Target, a stretch of an acetoacetyl-CoA synthetase / long-chain-fatty-acid–CoA ligase from Micrococcus: MRPEAVGELAHLRGGLNVYPREIEEVLYEHPAVAEAAVVGVPHPELGQDVAAHVVLAPGAHATEDELIQHVKSQVAPYKYPRTVSVRDGLPKTATGKILKRGLTPAE

Starting binder, an 80-residue minibinder: QSLMEKAIAKQTLIRKLLRLFRFLKRAIRNGNMKRVRRLKKTIRVVYKLFMKYKNVKNPDDPDDDDDQNYVKELMAKYMQ

Co-folded model of the target and the binder:
Amino acid sequence: MRPEAVGELAHLRGGLNVYPREIEEVLYEHPAVAEAAVVGVPHPELGQDVAAHVVLAPGAHATEDELIQHVKSQVAPYKYPRTVSVRDGLPKTATGKILKRGLTPAE
Amino acid sequence: QSLMEKAIAKQTLIRKLLRLFRFLKRAIRNGNMKRVRRLKKTIRVVYKLFMKYKNVKNPDDPDDDDDQNYVKELMAKYMQ
């Protein structure tokens, strides 16, 4: 039976659930992170994985690997994203909310 | 860095601080003192970044001083 999260999809990774919001909050705790969005992506071995997209705060510096290690240090090993992409901006809806569909590969 | 870019940076750092204080209040309410300590460390770092922009005025945002003052109130209340 697959769990369904209210308002956000639960992601299965090797048979385990990963909730994007948990990962986003950990990213927001990092001083360098201004915006974060976590989405599910297809994975050839796991079925699904999570990928994070981050915009850095003004005057801040962080590498993608530093952000991966930040999350890895605070969550169970199966939960951390193997990829973090630092971006200039995130796609938004007309009302200014992050549009996660713009970050997920089209099917 | 232009004046508008500095004003945007200031607003971004204010929004980040307000989010961090929201997380801090929840962590205190939940008794999660390890997270409280982490959040306070992050807030101090971000506040230092914000202070670089404290004198930047955005002529298109008349509430700029109010937002900045609210952040200072939260610092005084929670960060001693």

The target sequence may be only one domain of the full enzyme, a family that activates acids by joining them to coenzyme A. The site combines three kinds of surface. One is acidic and helical, with Glu25 and Glu29 on either side of the aromatic Tyr28, and Gln74 on another helix. The second is a loop running through His30, Pro31 and Val33 into a strand at Ala34. The third is a small, fairly nonpolar loop around Ala57, Pro58, Gly59 and Ala60.

The starting binder meets this site with two helices. On helix 1, Ala9, Thr12 and Leu13 sit against Pro58, Lys16 hydrogen-bonds to the backbone of Tyr28, His30 and Val33, Arg19 and Phe23 cover Tyr28, and Arg26 forms a salt bridge with Glu25. On helix 2, Arg35 and Arg38 pair with the glutamates, Leu39 lies on Glu29, and Thr42, Val45 and Val46 line up along Pro31.

Nothing here has been tested in the lab: the structures and the effects on binding all come from computation. Each step changes the template, meaning the best design so far, and a change is kept only if the prediction improves.

## Step 1: K25R

K25R, on helix 1 of the binder, is predicted to be strongly deleterious, so the template stays as it was. Lys25 has no steady contact with the target, although its neighbors Phe23 and Arg26 both do. The substitution keeps the positive charge and swaps one long side chain for a bulkier one. With Arg25 in place, the model no longer settles on a reliable placement for the binder. The contacts do not explain why such a conservative change should cost so much.

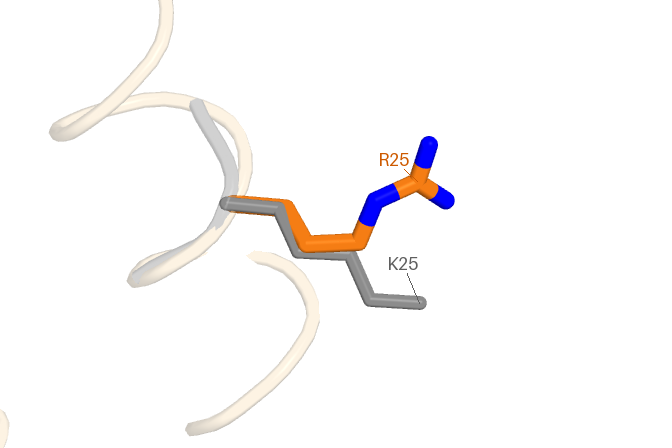
K25R on binder helix 1, old side chain in gray and new one in orange, with no target residue close enough to be drawn. Here and below, any dashes link polar atoms that lie close in one sampled model; the description keeps to bonds found in a majority of the models.

## Step 2: A9F

A9F is a much poorer predicted binder than the template and is dropped. Ala9 sits near the start of helix 1, where its small methyl group rests against the target's Pro58, next to the contacts made by Thr12 and Leu13. Phenylalanine is nonpolar too, so the character of the contact is not the obvious problem. Size is the likelier one: a large aromatic ring probably does not fit where alanine lies close to the loop. The model finds no dependable pose for the variant.

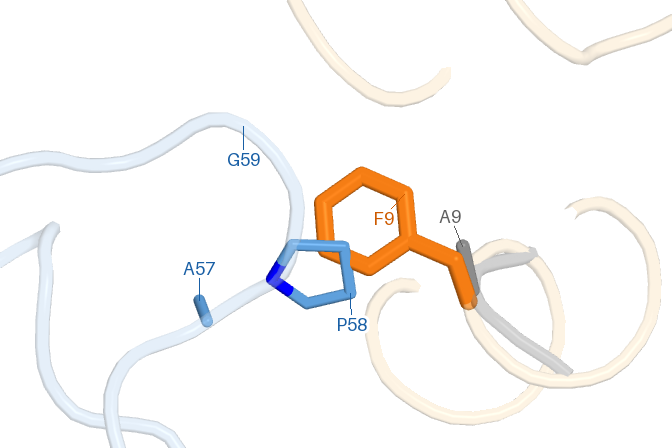
A9F on binder helix 1, with target residues Ala57, Pro58 and Gly59.

## Step 3: K16L

K16L is predicted to be strongly deleterious, and the template keeps its lysine. Lys16 is the busiest polar residue on helix 1. Its side chain hydrogen-bonds to the target backbone at Tyr28, His30 and Val33, and it also lies against Pro31 and Val33. Leucine could still offer a nonpolar surface to the proline and valine, but it cannot form a hydrogen bond. Losing those bonds is the probable reason that the predicted complex is no longer well defined.

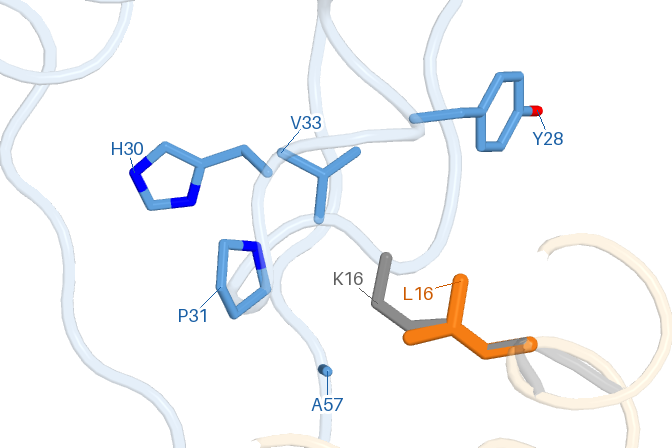
K16L on binder helix 1, with target residues Tyr28, His30, Pro31, Val33 and Ala57.

## Step 4: K16I

At the same position, K16I is again a far poorer predicted binder, and Lys16 stays. Isoleucine is nonpolar like leucine but branches close to the helix backbone. It too lacks any group that could replace the lysine's hydrogen bonds to the backbone of Tyr28, His30 and Val33. As with leucine, the model cannot place the complex with confidence. The shared loss of hydrogen bonding is the simplest reading of both results.

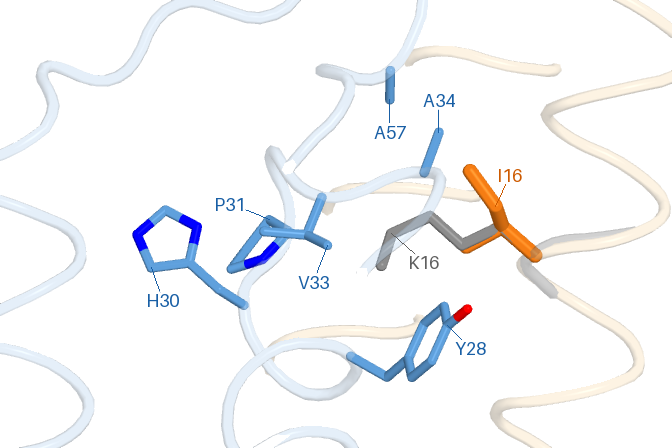
K16I on binder helix 1, with target residues Tyr28, His30, Pro31, Val33, Ala34 and Ala57.

## Step 5: R19L

R19L makes the design a much poorer predicted binder, so Arg19 is retained. This residue lies one helical turn after Lys16 and covers the target's Tyr28. Here the contact itself survives: Leu19 still packs against Tyr28 in the predicted complex. Touching the tyrosine is therefore not enough to hold the prediction up. What leucine lacks is arginine's positive charge and its length, and either may matter beside the acidic Glu25 and Glu29, though no salt bridge from Arg19 is seen in the template.

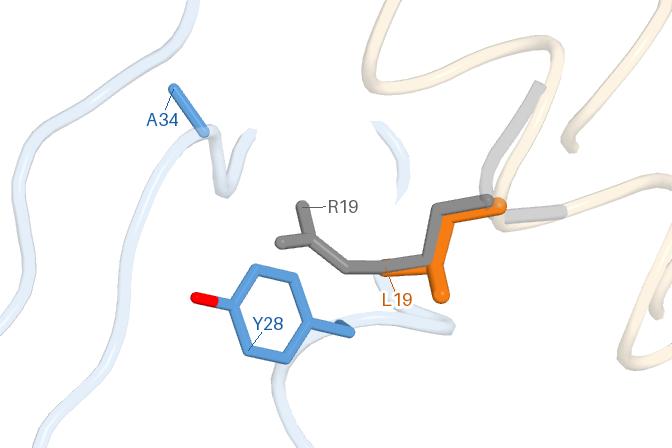
R19L on binder helix 1, with target residues Tyr28 and Ala34.

## Step 6: R19P

R19P is predicted to be strongly deleterious and is not carried forward. The arginine's cover over Tyr28 goes, along with its charge. Proline brings a further difficulty, since it is poorly tolerated in the middle of a helix, and position 19 falls between Lys16 and Phe23, both of which face the target. Damage to helix 1 is a likely contributor, and the model gives no trustworthy arrangement of the two chains.

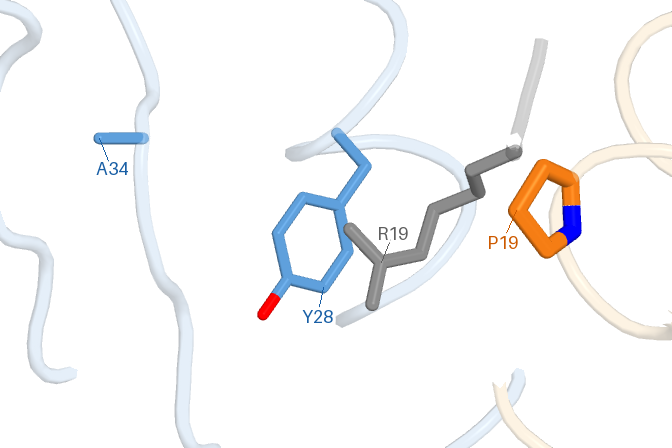
R19P on binder helix 1, with target residues Tyr28 and Ala34.

## Step 7: K16T

K16T returns to position 16 with a polar side chain, and it too is predicted to be strongly deleterious. Threonine can form hydrogen bonds, which leucine and isoleucine cannot, but it is much shorter than lysine and carries no charge. It probably cannot reach the backbone of Tyr28, His30 and Val33 as lysine does. The predicted pose becomes unreliable once more, so Lys16 remains in the template.

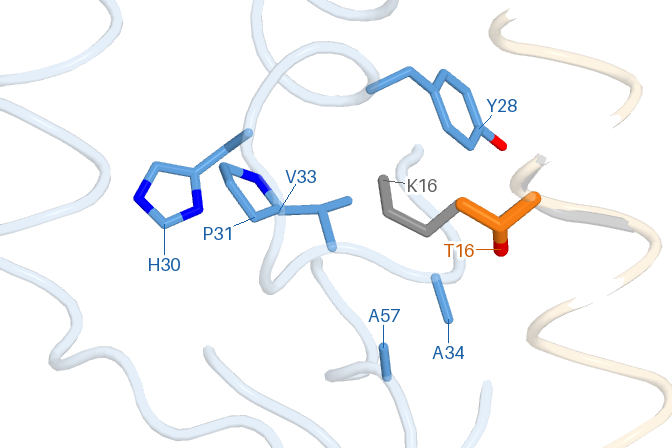
K16T on binder helix 1, with target residues Tyr28, His30, Pro31, Val33, Ala34 and Ala57.

## Step 8: V45A

V45A is a poorer predicted binder than the template, a plain loss though not among the heaviest. Val45 is on helix 2, where it shares the target's Pro31 with Thr42 and Val46. Alanine still reaches that proline, and the complex keeps a defined pose. The smaller side chain simply has less nonpolar surface to offer, which probably accounts for the drop. Val45 is kept.

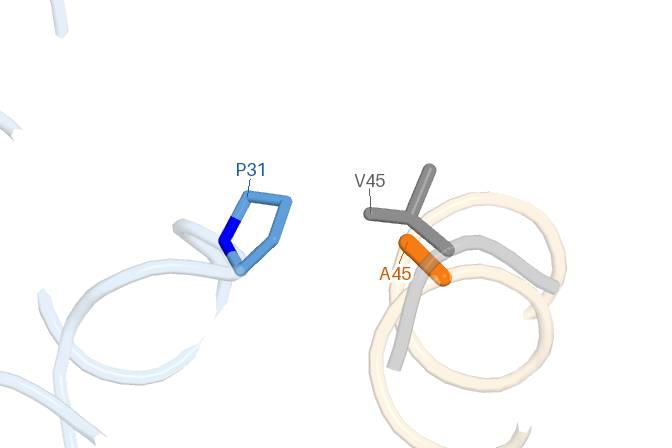
V45A on binder helix 2, with target residue Pro31.

## Step 9: R19V

R19V is predicted to be strongly deleterious, and the template is unchanged. Valine is nonpolar, uncharged and far shorter than the arginine that covers Tyr28. Leucine at this position at least kept its hold on the tyrosine, whereas with valine the model offers no reliable pose at all. Loss of arginine's charge and reach fits this result as it fits the earlier ones at position 19.

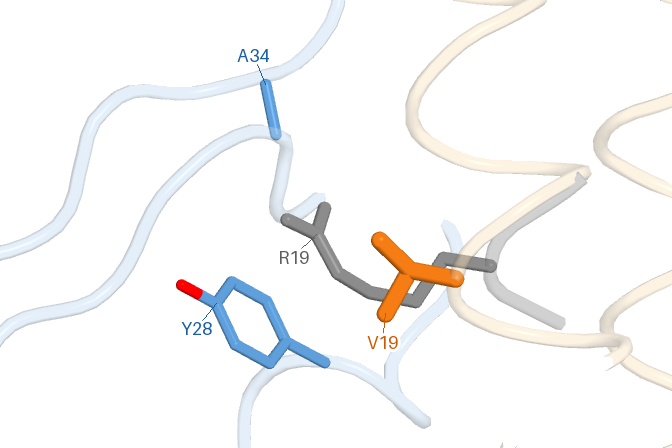
R19V on binder helix 1, with target residues Tyr28 and Ala34.

## Step 10: R35H

R35H is a much poorer predicted binder, so Arg35 stays. Near the start of helix 2, Arg35 forms salt bridges with both Glu25 and Glu29 of the target. Histidine is shorter and is mostly uncharged at neutral pH, so it is a weak substitute for an arginine facing two acids. Weaker charge pairing is the probable cause, and the model loses its confident placement of the binder.

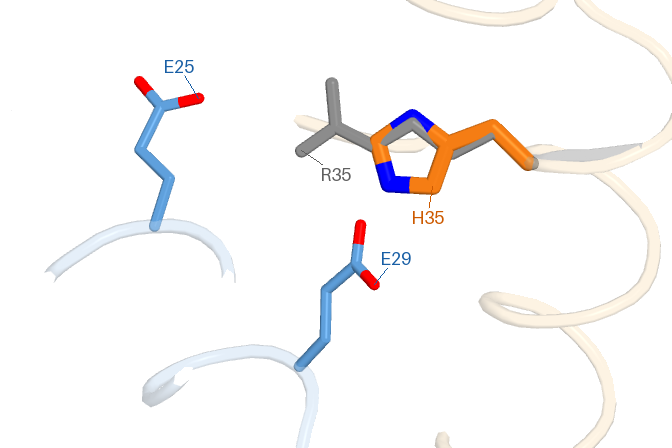
R35H on binder helix 2, with target residues Glu25 and Glu29.

## Step 11: L13V

L13V, a small trim within the nonpolar class, is nonetheless predicted to be strongly deleterious. Leu13 rests against Pro58 from helix 1, and the shorter valine keeps only a marginal contact with it. The rest of the interface shifts as well: Arg35 and Thr42 now lie against Glu29, while Val46 lets go of Pro31. Those gains do not offset the losses in the prediction. Valine is probably too short to fill the space at Pro58, and the template keeps Leu13.

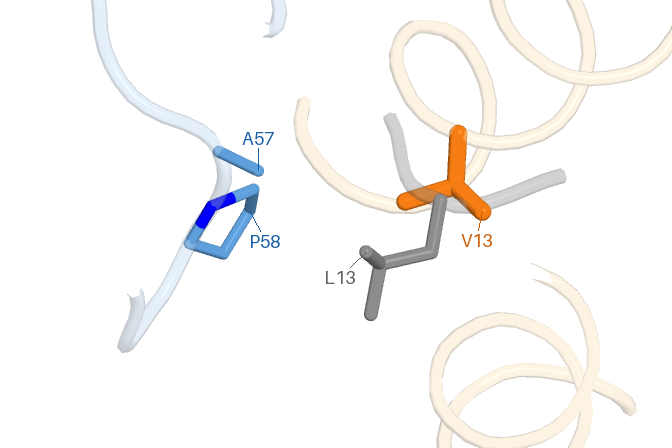
L13V on binder helix 1, with target residues Ala57 and Pro58.

## Step 12: R38F

R38F is predicted to be strongly deleterious and goes no further. Arg38, on helix 2, does two jobs: it forms a salt bridge with Glu29 and a hydrogen bond to Gln74. Phenylalanine can do neither, and it puts a greasy ring beside an acidic side chain. The loss of both polar partners is a reasonable explanation for a complex that the model can no longer place securely.

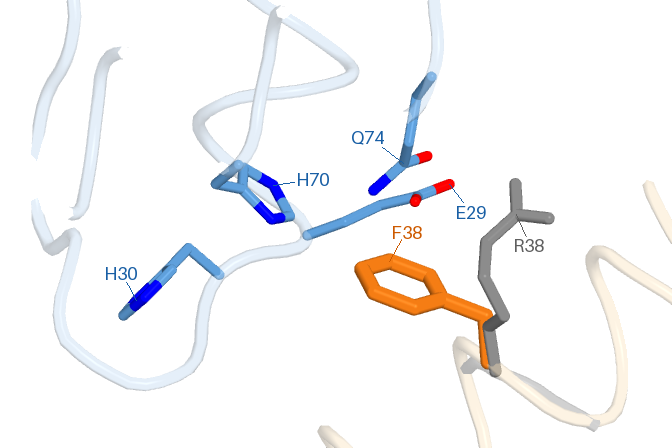
R38F on binder helix 2, with target residues Glu29, His30, His70 and Gln74.

## Step 13: V45I

V45I is predicted to be beneficial, and the substitution is carried forward, so the template now has Ile45. The contact list at this position reads the same before and after, with the side chain lying against the target's Pro31. Isoleucine is one carbon larger than valine and just as nonpolar, so it can probably cover more of the proline. Together with the alanine result, this gives a consistent order at position 45: the larger of these three nonpolar side chains is the better predicted binder.

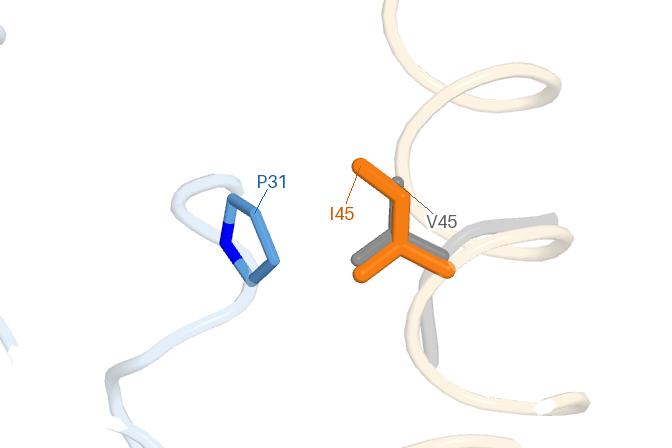
V45I on binder helix 2, with target residue Pro31.

## Step 14: R19G

R19G, tried on the template with Ile45, is a far poorer predicted binder, and Arg19 stays. Glycine has no side chain, so nothing is left to cover Tyr28 and no charge remains. It also makes a helix more flexible, which may add to the harm in the middle of helix 1. The model reaches no dependable pose.

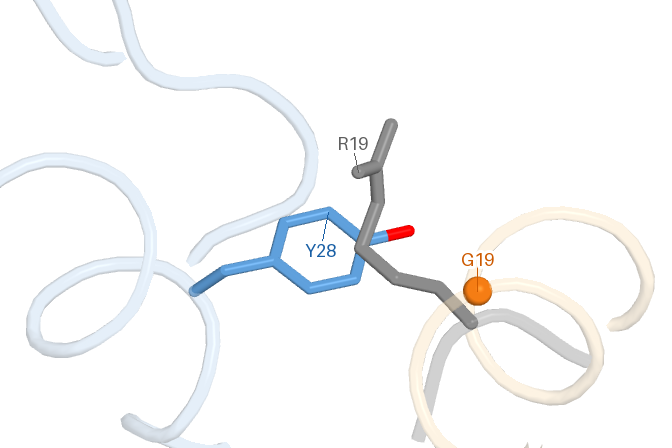
R19G on binder helix 1, with target residue Tyr28.

## Step 15: L39Q

L39Q is predicted to be strongly deleterious and is set aside. Leu39 lies against Glu29 from helix 2, between the charged contact of Arg38 and the Thr42 contacts farther along. Glutamine is similar in length but polar, and it might seem a natural partner for a glutamate. The prediction says otherwise, with the complex losing its defined arrangement. The position may need a nonpolar side chain, though this single contact does not prove it.

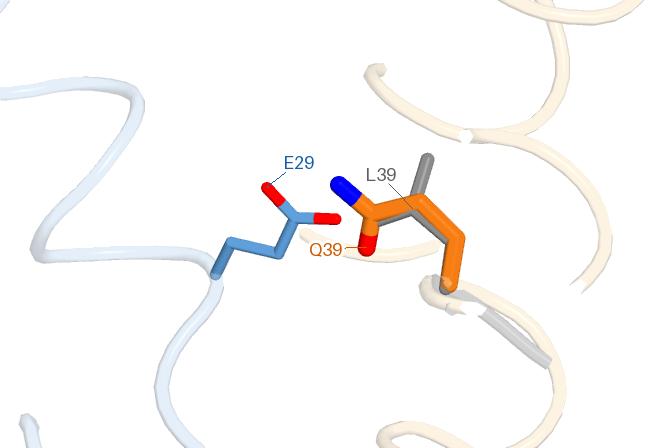
L39Q on binder helix 2, with target residue Glu29.

## Step 16: T42Q

T42Q makes the design a much poorer predicted binder, and Thr42 is kept. The threonine side chain hydrogen-bonds to the backbone of Glu29, and the residue also sits against Pro31. Glutamine can form hydrogen bonds too, so polarity alone does not separate the two. It is longer and bulkier, however, and probably does not fit as neatly in this close spot. No reliable pose comes out of the model.

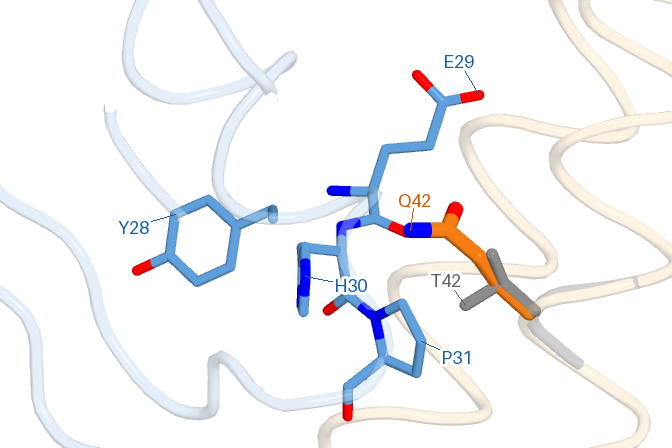
T42Q on binder helix 2, with target residues Tyr28, Glu29, His30 and Pro31.

## Step 17: V46H

V46H is predicted to be strongly deleterious, leaving Val46 in the template. Val46 is one of the helix 2 residues that lie along Pro31. Histidine is larger and polar, so it is a poor replacement for a compact nonpolar side chain against a proline. That mismatch is the likely reason the predicted complex falls apart into an uncertain pose.

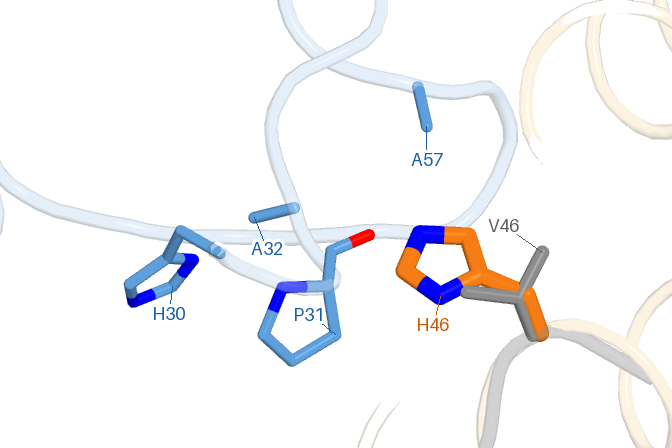
V46H on binder helix 2, with target residues His30, Pro31, Ala32 and Ala57.

## Step 18: K52P

K52P is a better predicted binder than the template and is carried forward alongside V45I. Position 52 is on helix 2, beyond the residues that meet the target, and neither lysine nor proline makes a steady contact there. The visible change is nearby: Leu49 now packs against the target's Gly59. That extra nonpolar contact may contribute to the gain, but how proline brings it about is not clear from the contacts.

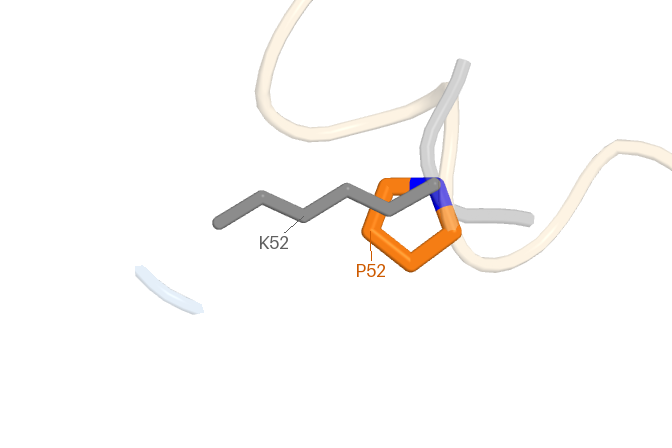
K52P on binder helix 2, with no target residue close enough to be drawn.

## The best design

The best design overall is the one from this last step, carrying V45I and K52P, and it is a far better predicted binder than the starting design: QSLMEKAIAKQTLIRKLLRLFRFLKRAIRNGNMKRVRRLKKTIRIVYKLFMPYKNVKNPDDPDDDDDQNYVKELMAKYMQ

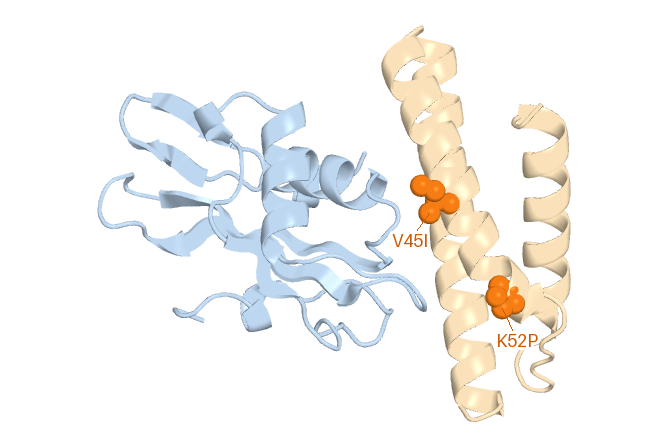
The whole final complex, with the target in pale blue, the binder in pale orange, and the side chains that differ from the start shown as orange spheres.

## What this target wants from a binder

The predictions favor a binder that answers each part of the site with matching chemistry.

Against the acidic helix, they favor long, positively charged side chains. Arg35 and Arg38 pair with Glu29, Arg26 pairs with Glu25, and Arg38 also reaches Gln74. Histidine at 35 and phenylalanine at 38 are both predicted to be costly. Arg19, over Tyr28, is just as hard to replace: leucine, valine, proline and glycine all fail there, even though leucine keeps the tyrosine contact.

Where the target backbone is open to hydrogen bonding, the side chain has to suit the spot. Lysine is favored at 16, where leucine, isoleucine and threonine all do badly. Threonine is favored at 42, where the longer glutamine does not take its place.

Along Pro31, compact nonpolar side chains do best. Isoleucine beats valine at 45, valine beats alanine, and histidine is a poor choice at 46. At Pro58, fit looks strict: alanine is favored over phenylalanine at 9, and leucine over valine at 13. Leucine is also favored over glutamine at 39, against Glu29.

Two positions away from the contacts call for caution. K25R is predicted to hurt and K52P to help, and neither result follows from what the residue itself touches. A residue that does not meet the target can still matter, so it should be tested rather than assumed to be free to change.